# Swaps in a minibinder against a bacterial carrier domain-containing protein

The target is a carrier domain-containing protein from bacteria.

Target sequence: MTSTEHEKTQRDEQARAAISELLARIAPGNDLDAIPPDADLRTELDLDSMDFLGFVVGLDDKVGVAVPEEDYPKLTTMRGAVEYVASHLPGPR

Starting minibinder: PEKAIAFVKNSNYSPKFKRAAERLIREYGGPDDIRKLEIAVEFFKYMAEHAPDESEDERKLSKRDFENLVEVTKVYIADLEAEKAANN

In silico complex, binder last:
Amino acid sequence: MTSTEHEKTQRDEQARAAISELLARIAPGNDLDAIPPDADLRTELDLDSMDFLGFVVGLDDKVGVAVPEEDYPKLTTMRGAVEYVASHLPGPR
Amino acid sequence: PEKAIAFVKNSNYSPKFKRAAERLIREYGGPDDIRKLEIAVEFFKYMAEHAPDESEDERKLSKRDFENLVEVTKVYIADLEAEKAANN
């Protein structure tokens, strides 16, 4: 694995962990690992609009990733959310 | 915050709107939550553009509900900002 591939894998893992932590608080009692990567998170987790707002707010408040409205559709799947967050994570902590 | 909740409960807004507004105020109604409320305004604007004019699903807010949430949230932010400025 190249150094660049190692960094991408770490950002993807960090992004997924952060997203999973938020979604576990928003929709407790769900098996997040069982969600297909391209399935609609709102359907899979039975999220209403206020729950999805909580996800967007949480990314900003807890993860430091501000999501402009044109990018909200990217957050509707686990794959999209992980890719978005991984590419927008703030620098090393 | 309790006054804002009482206003919402005593209004003629839809039951779906009232439930959503009460959640918003309970979750983001603190003086340090202005940033979160600003995110909510942009989120509600987006949802108003994409929501149906009416919805029978008890958890699906209508276009009008989101439009009302935009306006109420902006007023609440202005009140919080004025309160912070007066306390500085």
């Amino acid at each position: 694995m190249t150094s660049t591939e190692h960094e991408k894998t770490q950002r993807d893992e960090q992004a997924r962990a952060a997203i999973s932590e938020l979604l576990a608080r928003i929709a407790p009692g769900n098996d997040l690992d069982a969600i297909p990567p391209d399935a609609d998170l709102r359907t899979e987790l039975d999220l209403d609009s206020m729950d999805f707002l909580g996800f967007v707010v949480g990314l900003d408040d807890k993860v430091g990733v501000a999501v402009p409205e044109e990018d909200y559709p990217k957050l509707t799947t686990m794959r999209g959310a992980v890719e978005y967050v991984a590419s927008h994570l703030p620098g090393p902590r | 915050p309790e006054k804002a909740i009482a206003f919402v409960k005593n209004s003629n807004y839809s039951p779906k709107f009232k439930r959503a507004a009460e959640r918003l105020i309970r979750e983001y109604g603190g003086p340090d939550d202005i940033r979160k409320l600003e995110i909510a305004v942009e989120f509600f604007k987006y949802m108003a553009e994409h929501a149906p004019d009416e919805s029978e699903d008890e958890r699906k807010l209508s276009k009008r509900d989101f439009e009302n949430l935009v306006e109420v949230t902006k007023v609440y932010i202005a009140d919080l900002e004025a309160e912070k400025a007066a306390n500085n």

All structures and effects on binding described here are computed predictions, and none has been tested by experiment.

## I39V and F44W

Both positions lie in the binder's helix 3, where I39 rests against target V57 and D60, and F44 against target M50 and L53. Do I39V and F44W hurt binding?

Result: Yes, predicted binding is weaker than for the starting design, which remains the incumbent. V39 keeps V57 but no longer reaches D60, while W44 keeps the partners of F44. Binder L24 loses target M50, and binder E49 comes near the like-charged target E69. The shorter valine or the bulkier tryptophan could each disturb the fit.

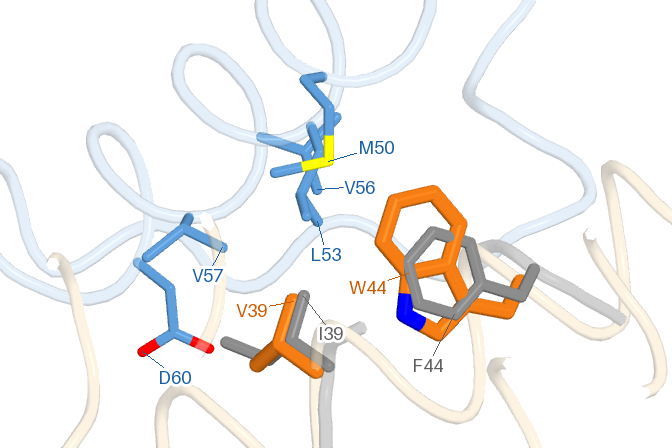
I39V and F44W near target M50, L53, V57 and D60, with old side chains in gray, new ones in orange and target residues in blue. Throughout, dashed lines are the polar contacts of just the one model drawn; the description keeps to bonds found in a majority of the models.

## A20S and R23Y

In the binder's helix 2, A20 and R23 both touch target M50, and R23 forms salt bridges with target D48 and D51. What are A20S and R23Y likely to do to binding?

Result: Likely diminish it, so the incumbent stays. Both new residues still meet M50, but the salt bridges disappear. A neutral tyrosine probably suits this acidic patch less well than arginine, though the serine may contribute too.

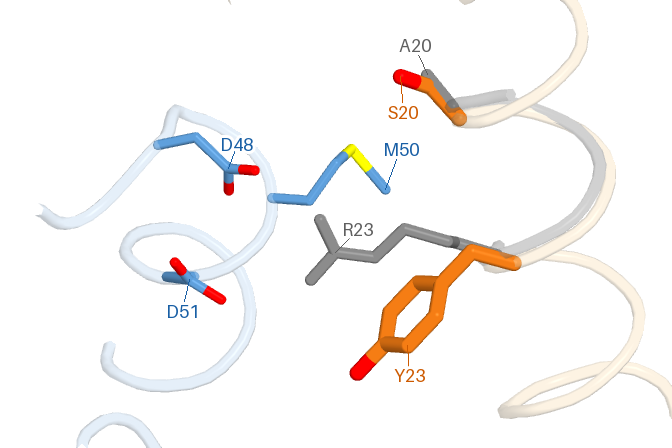
A20S and R23Y beside target D48, M50 and D51.

## F43R

Binder F43, in helix 3, nestles among target S49, F52, L53 and Y72. What is the impact of F43R on binding strength?

Result: Predicted binding strength drops sharply, and the swap is discarded. R43 keeps L53 and Y72 and gains a salt bridge with target E69, but gives up S49 and F52. The new charge pair apparently cannot repay the loss of an aromatic ring from a largely hydrophobic site.

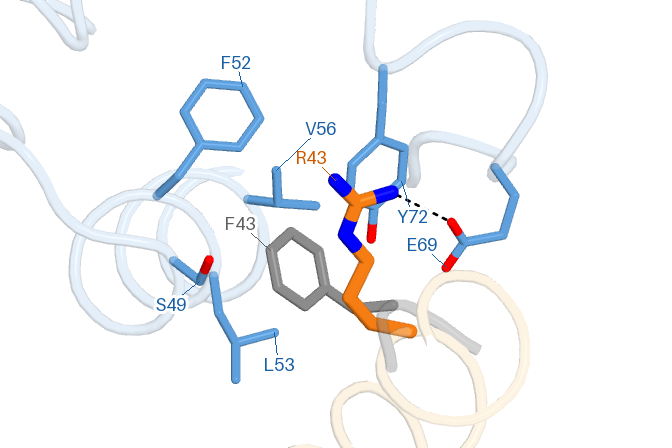
F43R with target S49, F52, L53, V56, E69 and Y72.

## L61M

Binder L61 sits in a loop and makes no consistent contact with the target. Does L61M hurt binding?

Result: No, predicted binding is essentially unchanged, and the incumbent stays. M61 only grazes target S49 and M50, probably too lightly to matter.

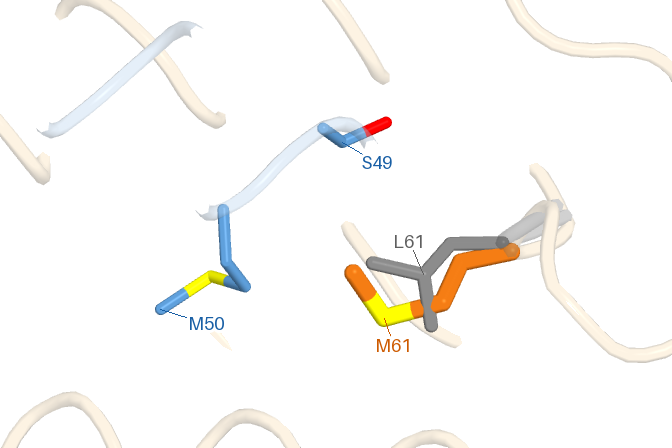
L61M near target S49 and M50.

## K36E and F43M

Binder K36, in helix 3, lies against target V57 and D61 and forms a salt bridge with the latter. F43 occupies the site lined by target S49, F52, L53 and Y72. What are K36E and F43M likely to do to binding?

Result: Likely diminish it greatly, and the mutant is set aside. It cannot be placed reliably on the target, so its contacts are unknown. Glutamate could repel D61, and flexible methionine may be a poor substitute for a flat ring, but the two effects cannot be separated.

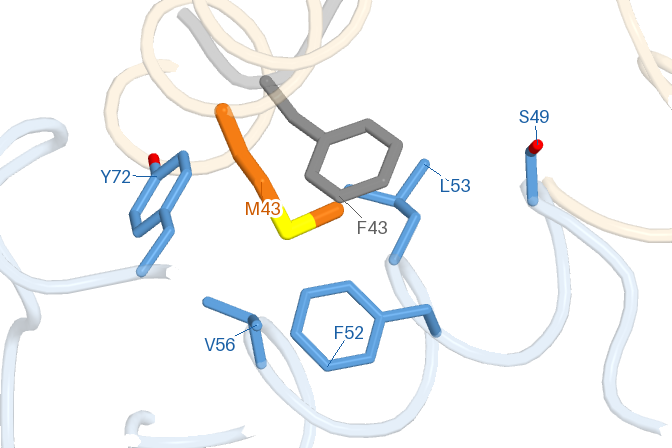
F43M with target S49, F52, L53, V56 and Y72.

## E42L

Binder E42, in helix 3, sits close to another negative charge, target E69. What is the impact of E42L on binding strength?

Result: Predicted binding strength is about the same, so E42 is retained. Leucine removes the like-charge pairing and just brushes target E69 and Y72. The repulsion seems to cost little, perhaps because water screens it.

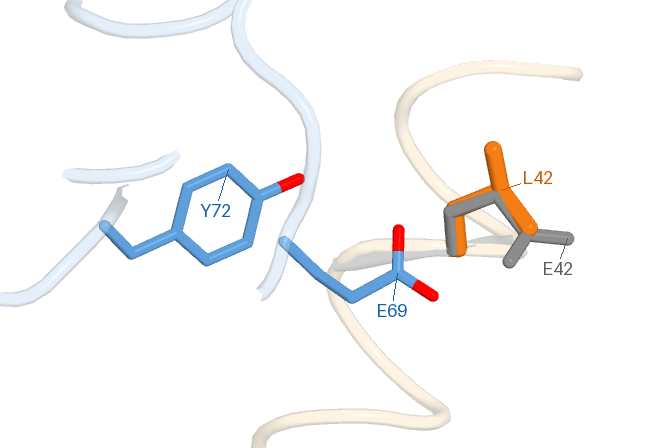
E42L beside target E69 and Y72.

## R35Y and F66I

Binder R35, in helix 3, forms a salt bridge with target D60, while F66, in helix 4, leans on target S49. Do R35Y and F66I hurt binding?

Result: Yes, they are predicted to hurt, and neither is kept. Y35 trades the salt bridge for packing and a hydrogen bond with target D61. I66 falls out of contact, and binder M47 now touches S49. These replacements seem worth less than the original contacts, though either swap could be responsible.

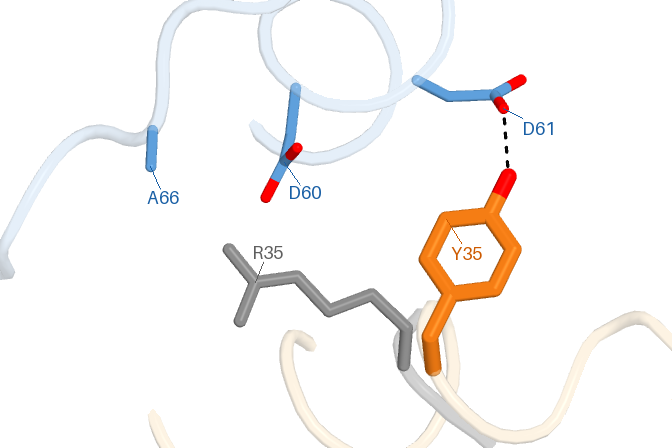
R35Y with target D60, D61 and A66.

## R23Y and A40Y

Binder R23 pairs with target D48 and D51 and touches M50. The small A40, in helix 3, sits against target L53. What are R23Y and A40Y likely to do to binding?

Result: Likely diminish it severely, leaving the incumbent in place. Modeling finds no trustworthy arrangement of the complex. The earlier mutant containing R23Y suffers less, which suggests that tyrosine is too large for position 40, although A40Y is not tested alone.

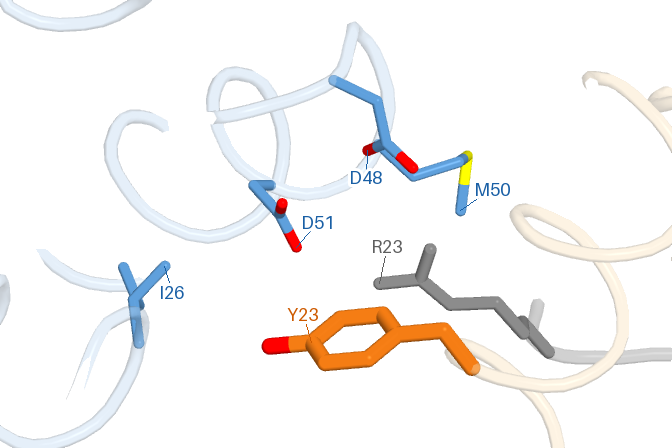
R23Y with target I26, D48, M50 and D51.

## R23F and K36I

Binder R23 and K36 each combine packing with charge pairing: R23 at target M50, D48 and D51, and K36 at target V57 and D61. What is the impact of R23F and K36I on binding strength?

Result: Predicted binding strength decreases, and the mutant is dropped. F23 still touches M50 and I36 still touches V57, but the salt bridges at both positions vanish, and binder I39 loses V57. Hydrophobic side chains appear to do only part of the job of these long, charged ones.

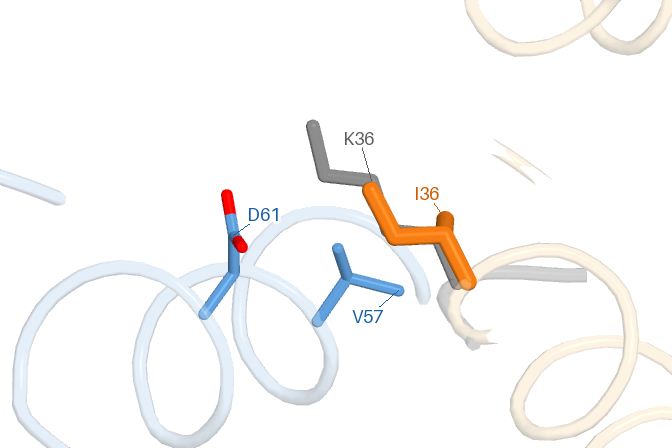
K36I beside target V57 and D61.

## K45L and H50R

Binder K45 and H50 both belong to helix 3, and neither holds a lasting contact with the target. Do K45L and H50R hurt binding?

Result: No, they are predicted to help, and this mutant becomes the incumbent, carrying both swaps forward. Neither L45 nor R50 engages the target, so their contacts do not explain the gain. Leucine and arginine both favor helices and may steady the binder, but neither swap can be credited alone.

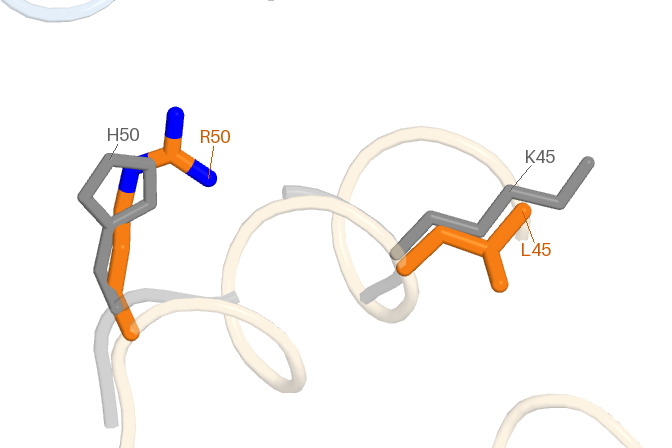
K45L and H50R, with no target residue close enough to be drawn.

## A20Y and A78K

Binder A20 touches target M50, whereas A78, in helix 4, is out of contact with the target. What are A20Y and A78K likely to do to binding?

Result: Likely nothing, so the K45L/H50R incumbent stays. Y20 still meets M50, and K78 picks up no partner. Position 20 seems to have room for a large ring without profiting from it.

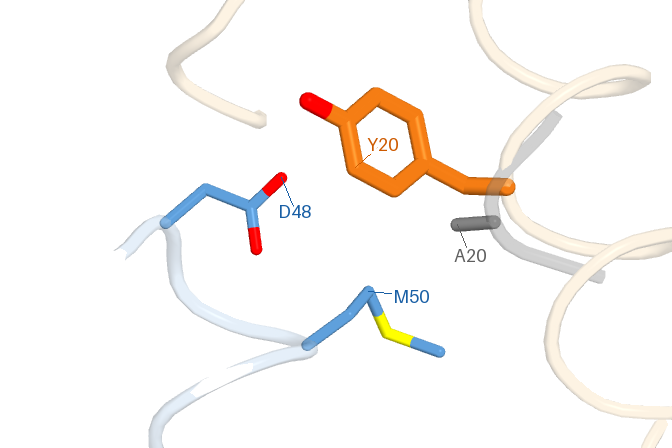
A20Y near target D48 and M50.

## R23E and R59Y

Binder R23 pairs with target D48 and D51. In the incumbent, the binder's loop residue R59 forms salt bridges with target D46 and D48 and a hydrogen bond to the D46 backbone. What is the impact of R23E and R59Y on binding strength?

Result: Predicted binding strength falls, and both arginines are retained. E23 keeps M50 but puts a negative charge near D51, while Y59 disengages from the target. The likely cause is that this cluster of aspartates loses its positive partners.

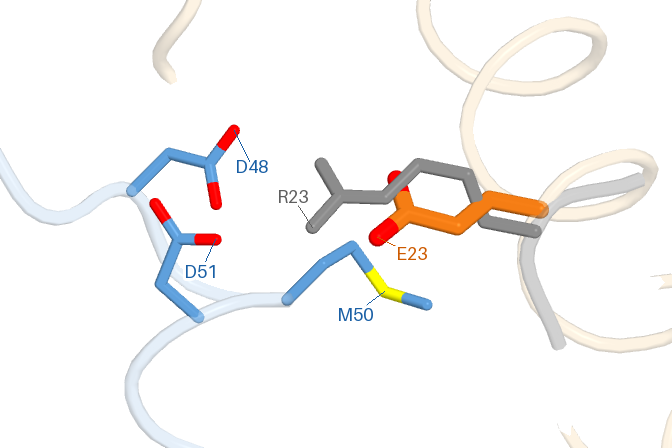
R23E with target D48, M50 and D51.

## K36W and F43A

Binder K36 contacts target V57 and D61, and F43 contacts target S49, F52, L53 and Y72. Do K36W and F43A hurt binding?

Result: Yes, the predicted loss is large, and the incumbent holds. W36 keeps V57 but loses the D61 salt bridge, A43 only skims L53 and Y72, and binder I39 parts from target V57 and D60. Leaving the hydrophobic site nearly empty plausibly compounds the lost charge pair.

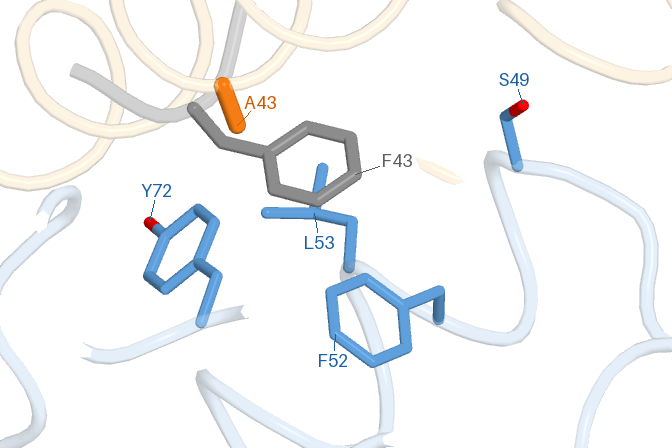
F43A with target S49, F52, L53 and Y72.

## Y46T and F66S

Binder Y46, in helix 3, lies against target E69 and Y72, and F66 against target S49. What are Y46T and F66S likely to do to binding?

Result: Likely diminish it, so neither is carried forward. T46 touches only E69, and S66 no longer reaches the target. Binder R59 gains packing with target D46, L47 and D48 but loses its backbone hydrogen bond. Small polar side chains probably cover too little of the surface that the rings covered.

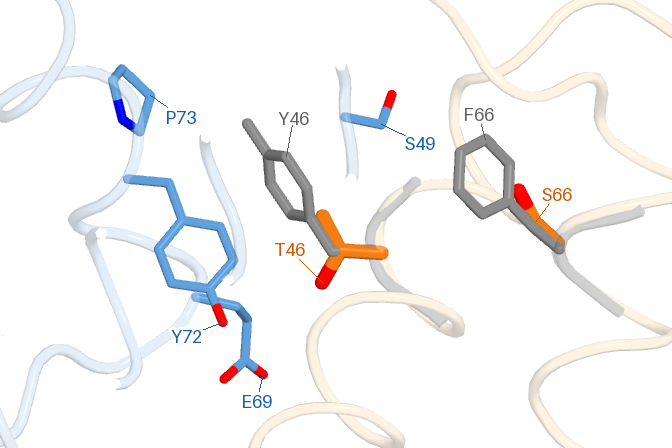
Y46T and F66S with target S49, E69, Y72 and P73.

## A40S and F43H

Binder A40 and F43 both touch target L53, and F43 also meets target S49, F52 and Y72. What is the impact of A40S and F43H on binding strength?

Result: Predicted binding strength decreases steeply, and the mutant is rejected. S40 stays against L53. H43 keeps L53 and Y72 and makes a hydrogen bond to the S49 backbone, but loses F52. Both swaps bring polar groups to a hydrophobic surface, a cost that the hydrogen bond apparently fails to offset.

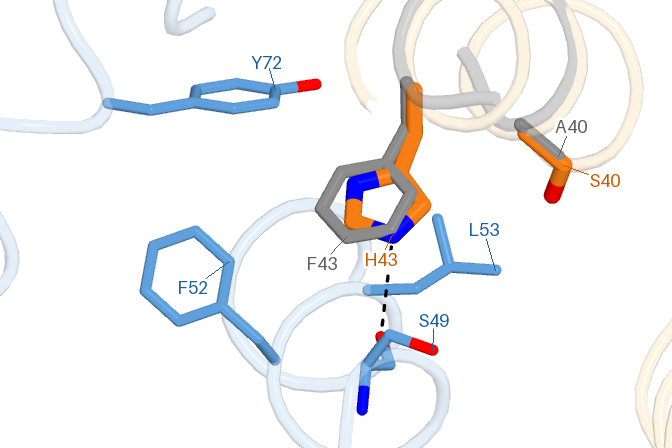
A40S and F43H with target S49, F52, L53 and Y72.

## F43L

The ring of binder F43 spans target S49, F52, L53 and Y72. Does F43L hurt binding?

Result: Yes, predicted binding weakens, though less than with F43R, and F43 stays. L43 keeps F52, L53 and Y72 but loses S49, while binder Y28 gains contact with L53. Leucine supplies the hydrophobic character but probably fills the site less completely than phenylalanine.

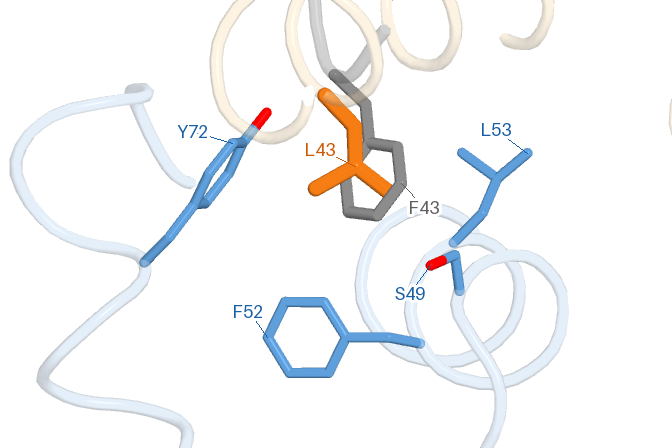
F43L with target S49, F52, L53 and Y72.

## Y46L

Binder Y46 rests against both target E69 and Y72. What is Y46L likely to do to binding?

Result: Likely diminish it, and the incumbent is unchanged. L46 keeps Y72 and loses E69, the reverse of T46. Tyrosine seems to suit this position because it is large enough to reach both neighbors.

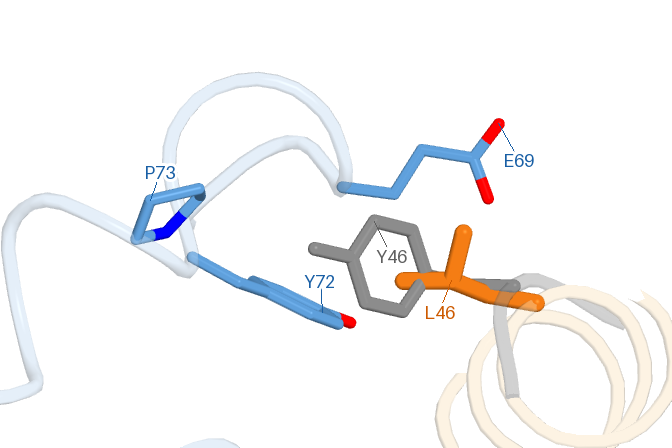
Y46L beside target E69, Y72 and P73.

## G29P

Binder G29 lies in the loop between helices 2 and 3, with no regular target contact. What is the impact of G29P on binding strength?

Result: Predicted binding strength increases, and this mutant becomes the incumbent. P29 makes no regular contact either, so any explanation is indirect. Replacing flexible glycine with rigid proline may stiffen the loop and help hold the flanking helices in place.

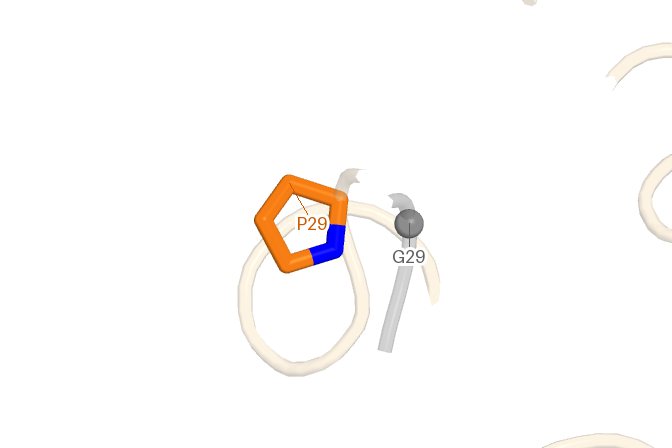
G29P, with no target residue close enough to be drawn.

## The final design

The best design overall carries G29P, K45L and H50R. It is predicted to bind far better than the starting design, and its interface is modeled with confidence.

Final sequence: PEKAIAFVKNSNYSPKFKRAAERLIREYPGPDDIRKLEIAVEFFLYMAERAPDESEDERKLSKRDFENLVEVTKVYIADLEAEKAANN

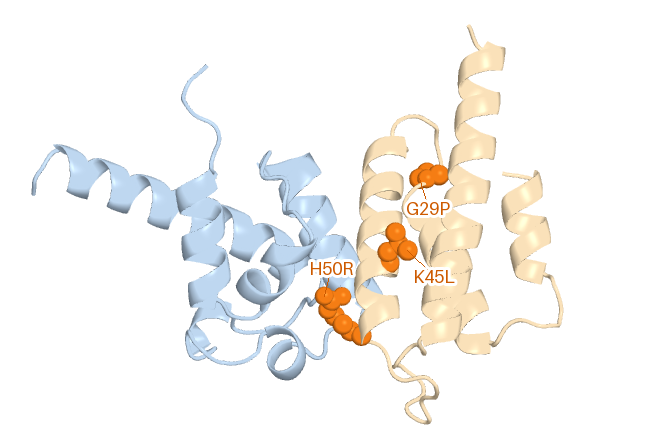
The final complex, with the target in pale blue, the binder in pale orange and the side chains that differ from the start as orange spheres.

## What this target wants from a binder

The predictions favor a hydrophobic center anchored by phenylalanine at binder position 43, against target S49, F52, L53 and Y72. Tyrosine at 46 extends it to target E69 and Y72. Mutants that keep binder I39, a small A40, F44 and F66 are also favored, although these positions are changed only in pairs of swaps.

Around that center, the models favor long, positive side chains facing the target's aspartates: binder R23 for D48 and D51, R59 for D46 and D48, R35 for D60, and K36 for D61. This evidence also comes from paired swaps. Binder positions 20, 42 and 61 appear tolerant of the changes tried.

The predictions argue against shrinking F43 or making it polar, shortening Y46, crowding position 40, and replacing the positive residues with neutral or acidic ones. They favor preserving these contacts while refining the binder's own helices and loops, since the swaps in the improved mutants all lie out of contact with the target.